Biochemist: A tyrosine in a loop, just ahead of a proline, catches my eye in this target, a carboxypeptidase regulatory-like domain-containing protein from Niabella drilacis.

The target reads: MFRERFQFYGTQLGGDYAGNPILWPVKDMLHLDVRRKAVGLSPLKEALKDYPVSWSEPVCDSLAGKIVFYGLVSDSLGRGLPGVRICEPSGKLTGKTDPQGYFRVWANRRVLQKGLLFKGKGYHTFRYQFHNKKAEVFYDSIRLFKN

The starting minibinder, 71 residues long, reads: MSELEASDMIFQILRMAHDIQIKYKFSKEDKEEIKKRRDEIFEKYSSLEEKLEGLLELFAIVLKIKEEKEQ

The predicted pose of the binder on its target:
Amino acid sequence: MFRERFQFYGTQLGGDYAGNPILWPVKDMLHLDVRRKAVGLSPLKEALKDYPVSWSEPVCDSLAGKIVFYGLVSDSLGRGLPGVRICEPSGKLTGKTDPQGYFRVWANRRVLQKGLLFKGKGYHTFRYQFHNKKAEVFYDSIRLFKN
Amino acid sequence: MSELEASDMIFQILRMAHDIQIKYKFSKEDKEEIKKRRDEIFEKYSSLEEKLEGLLELFAIVLKIKEEKEQ
């Protein structure tokens, strides 16, 4: 079941898509909404309208010389934790979690060696360790535990 | 598209995909497969725009599962 659904939107030219063999080469992002309409999906902006954007501060201009880390911070019950401070070991604040516990932070590459700190009021500080020193983009879920 | 725009869209897609899986109580099997595919996308594609392309494909599958549960 899942494998069949996944193949429906695969990258293969003229593939086994259910109903309509439409390619999604993201390299042409200007036509993304046209492709979504062609497979019966709403425009991307419309599909995203109900999800408020809340970014941690600060925001940088590019990925040059940095890594980007996306994720969710939750408690022991799996509930998202808002306002968790995300810091380099130096103390520099790189971001905070949004009201649902999501984060995106851009950090100096030296965090690959030293880790990144997650500090929630009333929770033990968690030091995240990066496993892939060559990657530039990371995703993970962070669990914090109460003091 | 700029790197900032791609990064913003990636973040929104990751948030929505996770929220949908929780709200519509996706099976353990479906959640694990989505996680596996997400990790493959982050590993396979080198640029943020290419990662976004893969994540949009994955998100369409998440939406399809959501629609099936809505009936």

Structural biologist: That is target Y51. Every structure and binding outcome here is computed, with no experiment behind it.

Biochemist: Does R15N+L52Y in the binder improve binding, or is it a liability?

Structural biologist: R15 is in helix 1 and L52 in helix 3, but the starting binder has no reliable pose, so their partners are unknown. The pair is a predicted liability. The mutant can't be placed either, so contacts offer no explanation.

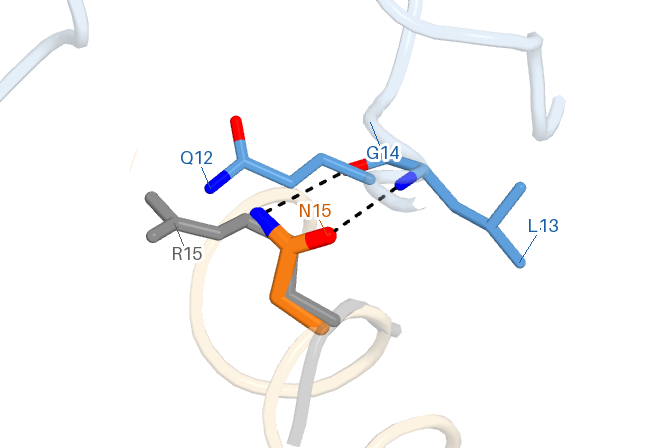
R15N near target Q12, L13 and G14, with the old binder laid onto the new pose, the old side chain gray, the new one orange and target residues blue. The close-ups each come from a single predicted structure, whose polar contacts are dashed; only those that persist from model to model count as bonds in the text.

Biochemist: Say we engineer D8G into helix 1. Gain, loss, or no real change?

Structural biologist: D8 has no contacts I can trust. The prediction is a loss, with the docking still uncertain. Glycine's flexibility may destabilize the helix.

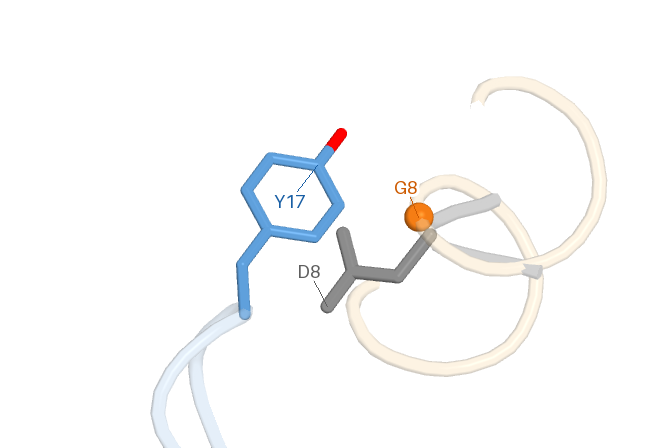
D8G near target Y17, with the old binder laid onto the new pose.

Biochemist: Would E57Y be a gain or a loss?

Structural biologist: E57, in helix 3, has no assignable partner. Neither one, as modelled. Trading its charge for an aromatic ring settles no pose, so the parent sequence stays the same.

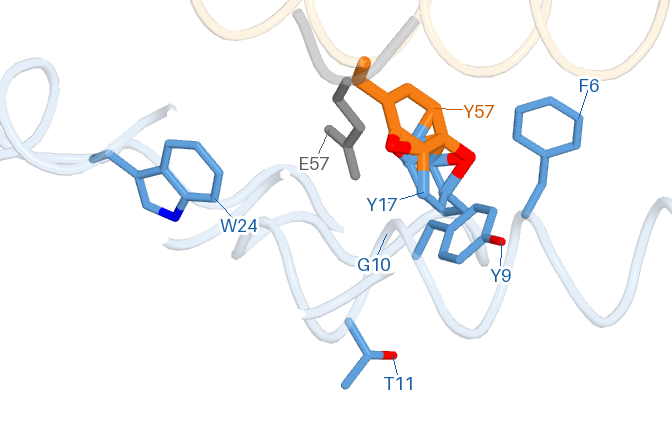
E57Y with target F6, Y9, Y17 and W24.

Biochemist: Does E33D+I65T disrupt association with the target?

Structural biologist: These sit in helices 2 and 3, again with unknown contacts. Yes, predicted association is weaker, and no dependable pose emerges. Both new residues are poorer helix formers, which may contribute.

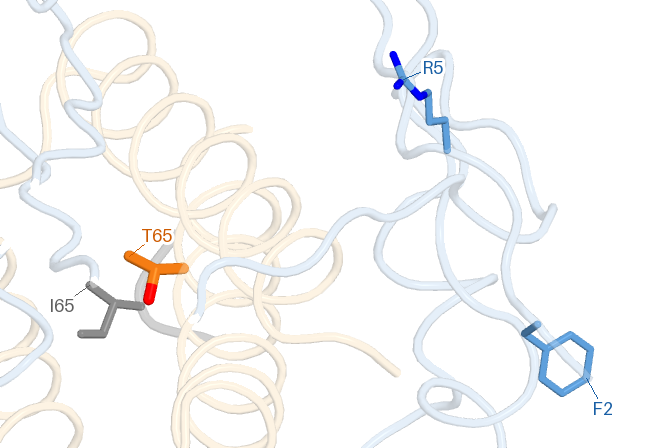
I65T with target F2 and R5.

Biochemist: What happens to binding if we go with M16A+L48T?

Structural biologist: Binder M16 in helix 1 and L48 in helix 3 have no defined partners. Predicted binding improves greatly, and this becomes the parent sequence. A credible pose appears, with binder A16 against target Y51 and binder T48 grazing target V137. Alanine may make room for the tyrosine ring, though neither swap is tested alone.

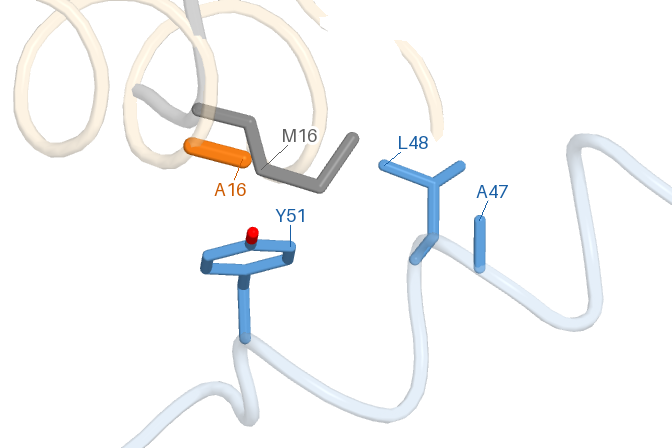
M16A with target A47, L48 and Y51.

Biochemist: Is I13L+R38K an improvement or a liability?

Structural biologist: I13 in helix 1 rests on target L48, and R38 in helix 2 lies against target Y139. It's a severe liability in the prediction, and the pose becomes unreliable. Isoleucine's branching or arginine's flat guanidinium group may supply a fit that a close relative can't, but I can't say which.

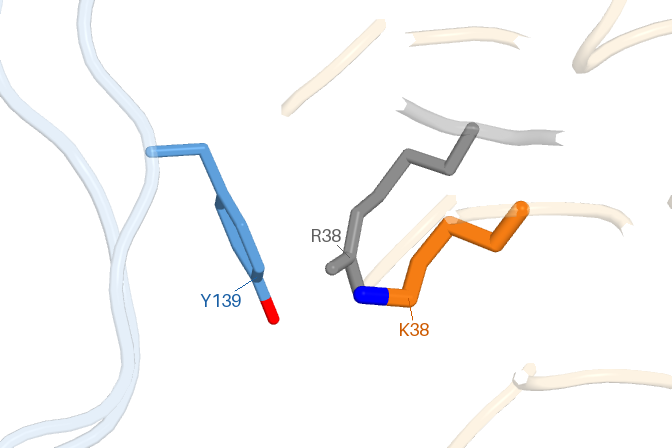
R38K with target Y139.

Biochemist: Say we introduce K31R+S46P. Gain, loss, or no real change?

Structural biologist: Neither K31 in helix 2 nor S46 in the following loop touches the target consistently. It's a predicted gain, and both swaps join the parent sequence. The pose shifts, yet the new residues make no lasting contacts that explain it. Proline might stiffen the loop.

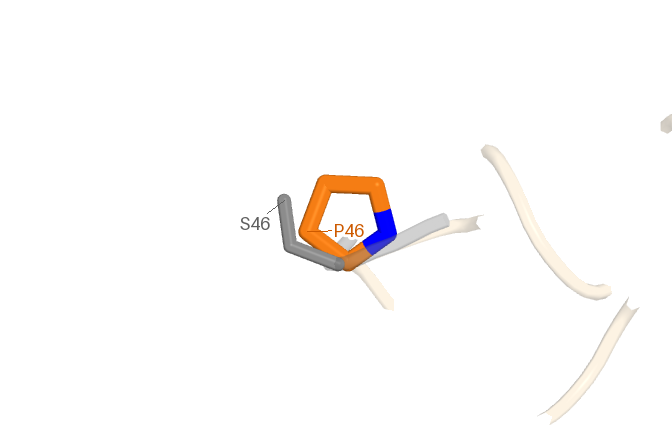
S46P, with no target residue close enough to draw.

Biochemist: Would K66Y be a gain or a loss for binding?

Structural biologist: K66 in helix 3 only brushes target Y51. The computed result is a large loss, leaving no trustworthy pose. A bulky ring might crowd that tyrosine, though so faint a contact explains little.

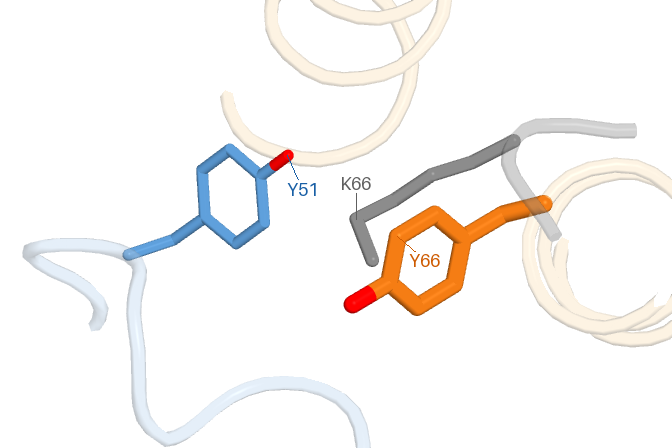
K66Y with target Y51.

Biochemist: Does R15M disrupt association?

Structural biologist: Binder R15 now lies against target V53 and Y102 and forms a salt bridge with target D98. Yes, modelled association is badly disrupted, and the binder can no longer be placed reliably. Methionine keeps a long chain but lacks arginine's charge and hydrogen-bond donors, so the polar tip probably matters.

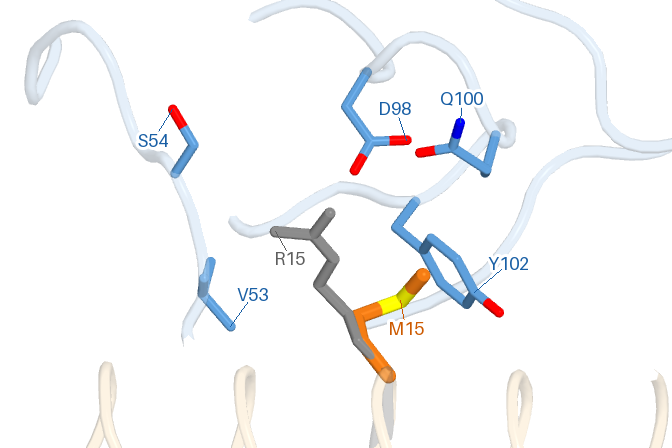
R15M near target V53, D98 and Y102, with the mutant laid onto the earlier design's pose.

Biochemist: What happens if we go with I61T?

Structural biologist: I61 in helix 3 nestles against target F2 and F6. Predicted binding gets much weaker. In a shifted pose, T61 touches target R5 and hydrogen-bonds to the target's F6 backbone. Binder L4 reaches target L63, while binder F11 leaves target W55. A small polar residue seems a poor substitute for hydrophobic packing against those rings.

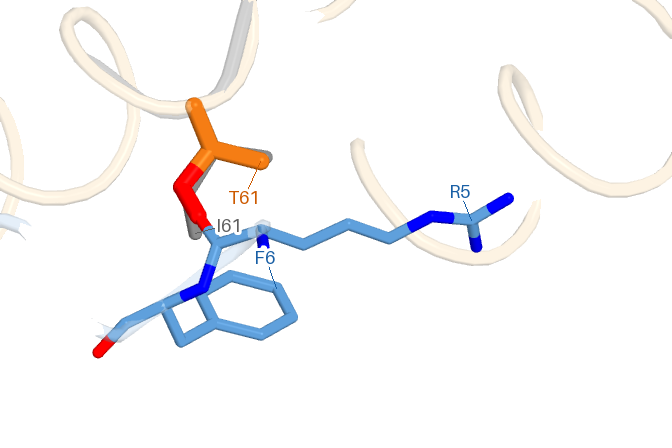
I61T near target R5 and F6, with the old binder laid onto the new pose.

Biochemist: Does K51V improve binding, or is it a liability?

Structural biologist: Binder K51, in helix 3, leans on target V137. The swap improves predicted binding and enters the parent sequence. Valine keeps that contact and probably suits a nonpolar neighbour better. The pose also shifts: binder D8 meets target V53, binder Q12 meets target Y51, and binder R15 hydrogen-bonds to that tyrosine's backbone. R15 gives up its bridge to target D98, and binder M9 and H18 leave target K45 and L72, respectively.

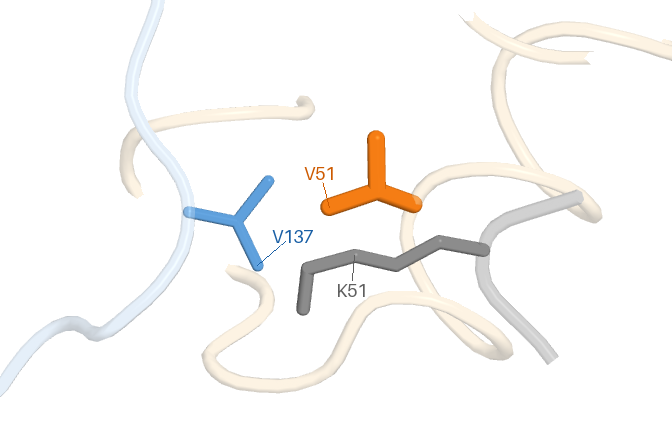
K51V with target V137.

Biochemist: Say we engineer in Q12F+E33H. Gain, loss, or no real change?

Structural biologist: Binder Q12 in helix 1 touches target L48, Y51 and V53 and hydrogen-bonds to the Y51 backbone. Binder E33 touches target F2. A loss is expected. F12 retains only target L48, and H33 has no steady partner. As the pose moves, binder S7, D8 and F11 lose packing contacts, although the bridge to target D98 returns. Phenylalanine can't replace glutamine's side-chain hydrogen bonding, a plausible cost, but either swap could be responsible.

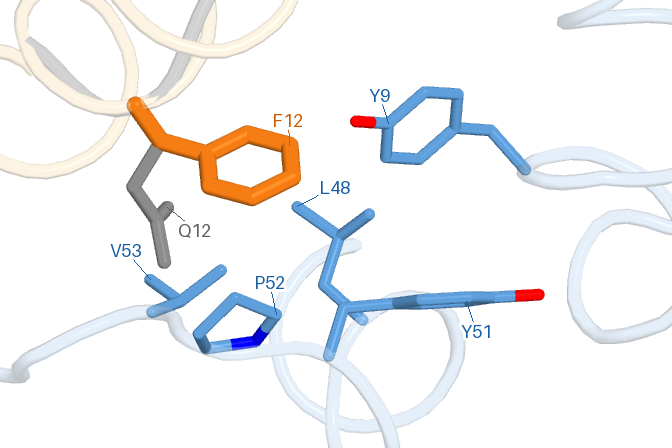
Q12F near target L48, Y51 and V53, with the old binder laid onto the new pose.

Biochemist: Would A16F be a gain or a loss?

Structural biologist: Binder A16 sits against target Y51. It's a predicted loss. F16 touches target L48 as well, but the binder shifts. It regains the bridge to target D98 while losing its Q12 hydrogen bond and the packing of its D8 and F11 against target V53 and W55. Together with the earlier methionine, that suggests this position has little room.

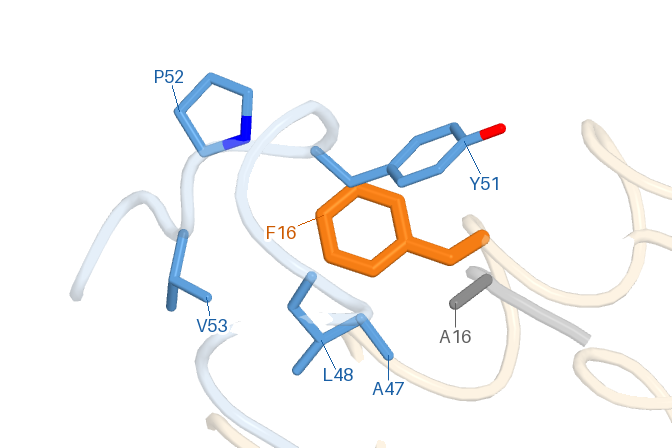
A16F with target A47, L48, Y51, P52 and V53.

Biochemist: Does D30F+Y45V disrupt association?

Structural biologist: D30 in helix 2 touches target F2 and forms a salt bridge with target R5, while binder loop residue Y45 has no regular partner. No, predicted association is about the same, and the parent sequence stands. F30 settles against target F6 and Y9, and V45 reaches target K134. The new packing may offset losing that salt bridge and the contacts of binder F11 and F42 with target W55 and Y70.

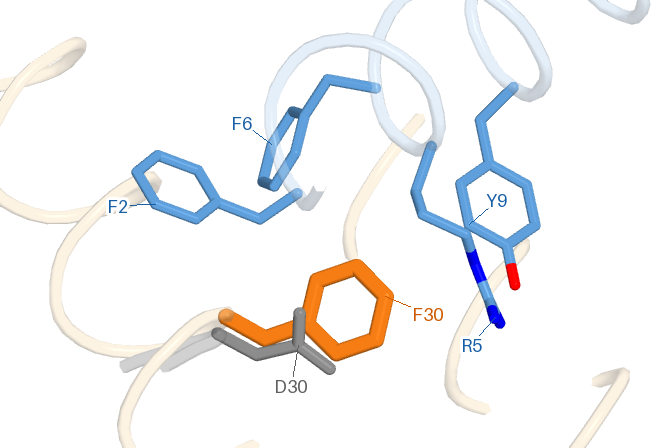
D30F with target F2, R5, F6 and Y9.

Biochemist: What happens to binding with D19N+E29K?

Structural biologist: D19 in helix 1 hydrogen-bonds to target Y51 and Y102 and rests against the former. E29 in helix 2 skims target M1. Modelled binding gets weaker. N19 keeps only the Y102 bond, and K29 has no steady contact. The pose shifts, costing binder Q12 its packing and R15 its hydrogen bond with target Y51. A carboxylate may hold two tyrosines better than an amide does, though E29K could share the blame.

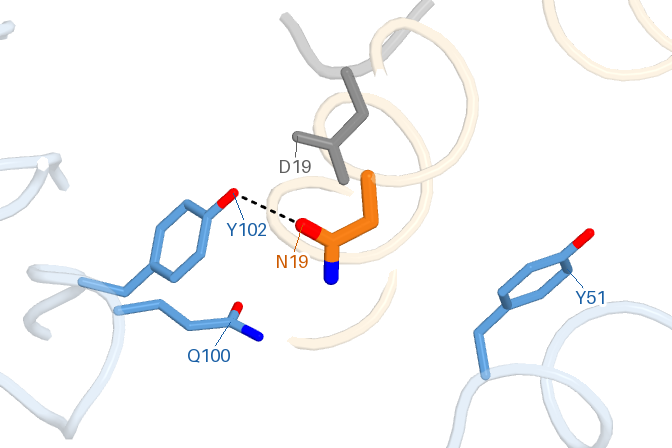
D19N with target Y51, Q100 and Y102.

Biochemist: Does D30N+L63A improve binding, or is it a liability?

Structural biologist: Binder D30 still engages target F2 and R5, and L63 in helix 3 just reaches target A47. It's a predicted liability. Neither replacement holds a contact, and the pose shifts: binder E33 and R37 leave target F2 and F6, and binder E68 loses its salt bridge with target R5. Asparagine may drop the charge without phenylalanine's compensating packing, but the effect of L63A can't be separated out.

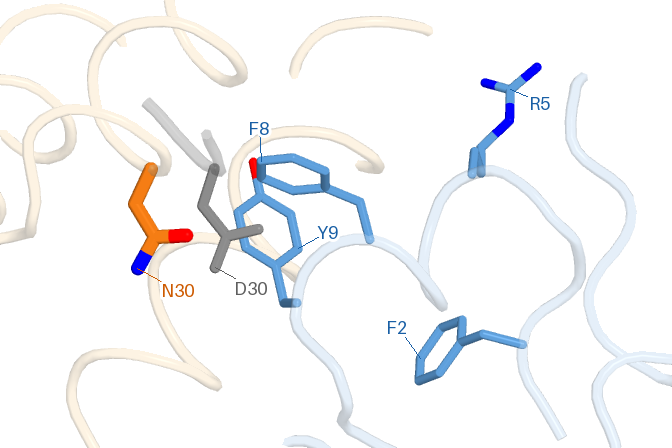
D30N with target F2, R5, F8 and Y9.

Biochemist: Which design comes out best overall?

Structural biologist: The one carrying M16A+K31R+S46P+L48T+K51V. Its predicted binding is far better than the starting binder's, and its interface is modelled with confidence.

Its sequence is: MSELEASDMIFQILRAAHDIQIKYKFSKEDREEIKKRRDEIFEKYPSTEEVLEGLLELFAIVLKIKEEKEQ

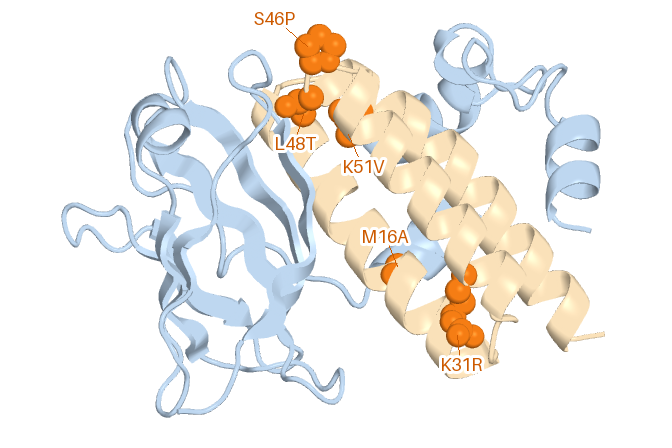
The whole final complex, with the target pale blue, the binder pale orange and side chains that differ from the start as orange spheres.

Biochemist: So what does this target want from a binder?

Structural biologist: The predictions favor a close, polar fit around target Y51 and Y102. On the binder, that means a small alanine at 16, Q12 and R15 to hydrogen-bond with the target loop's backbone, and D19 to accept bonds from both tyrosines. The bridge to target D98 looks dispensable, since it returns in several mutants with weaker predicted binding.

Around that, they favor hydrophobic packing: binder F11 among target W55, Y70 and Y102, binder I13 against target L48, binder V51 against target V137, and binder I61 against target F6. Binder R38 and F42 cover target Y139, while the binder's acidic D30 and E68 pair with target R5.

They argue against bulk at binder position 16, methionine at 15, threonine at 61 and tyrosine at 66. Even a conservative pair such as I13L+R38K can carry a large predicted cost.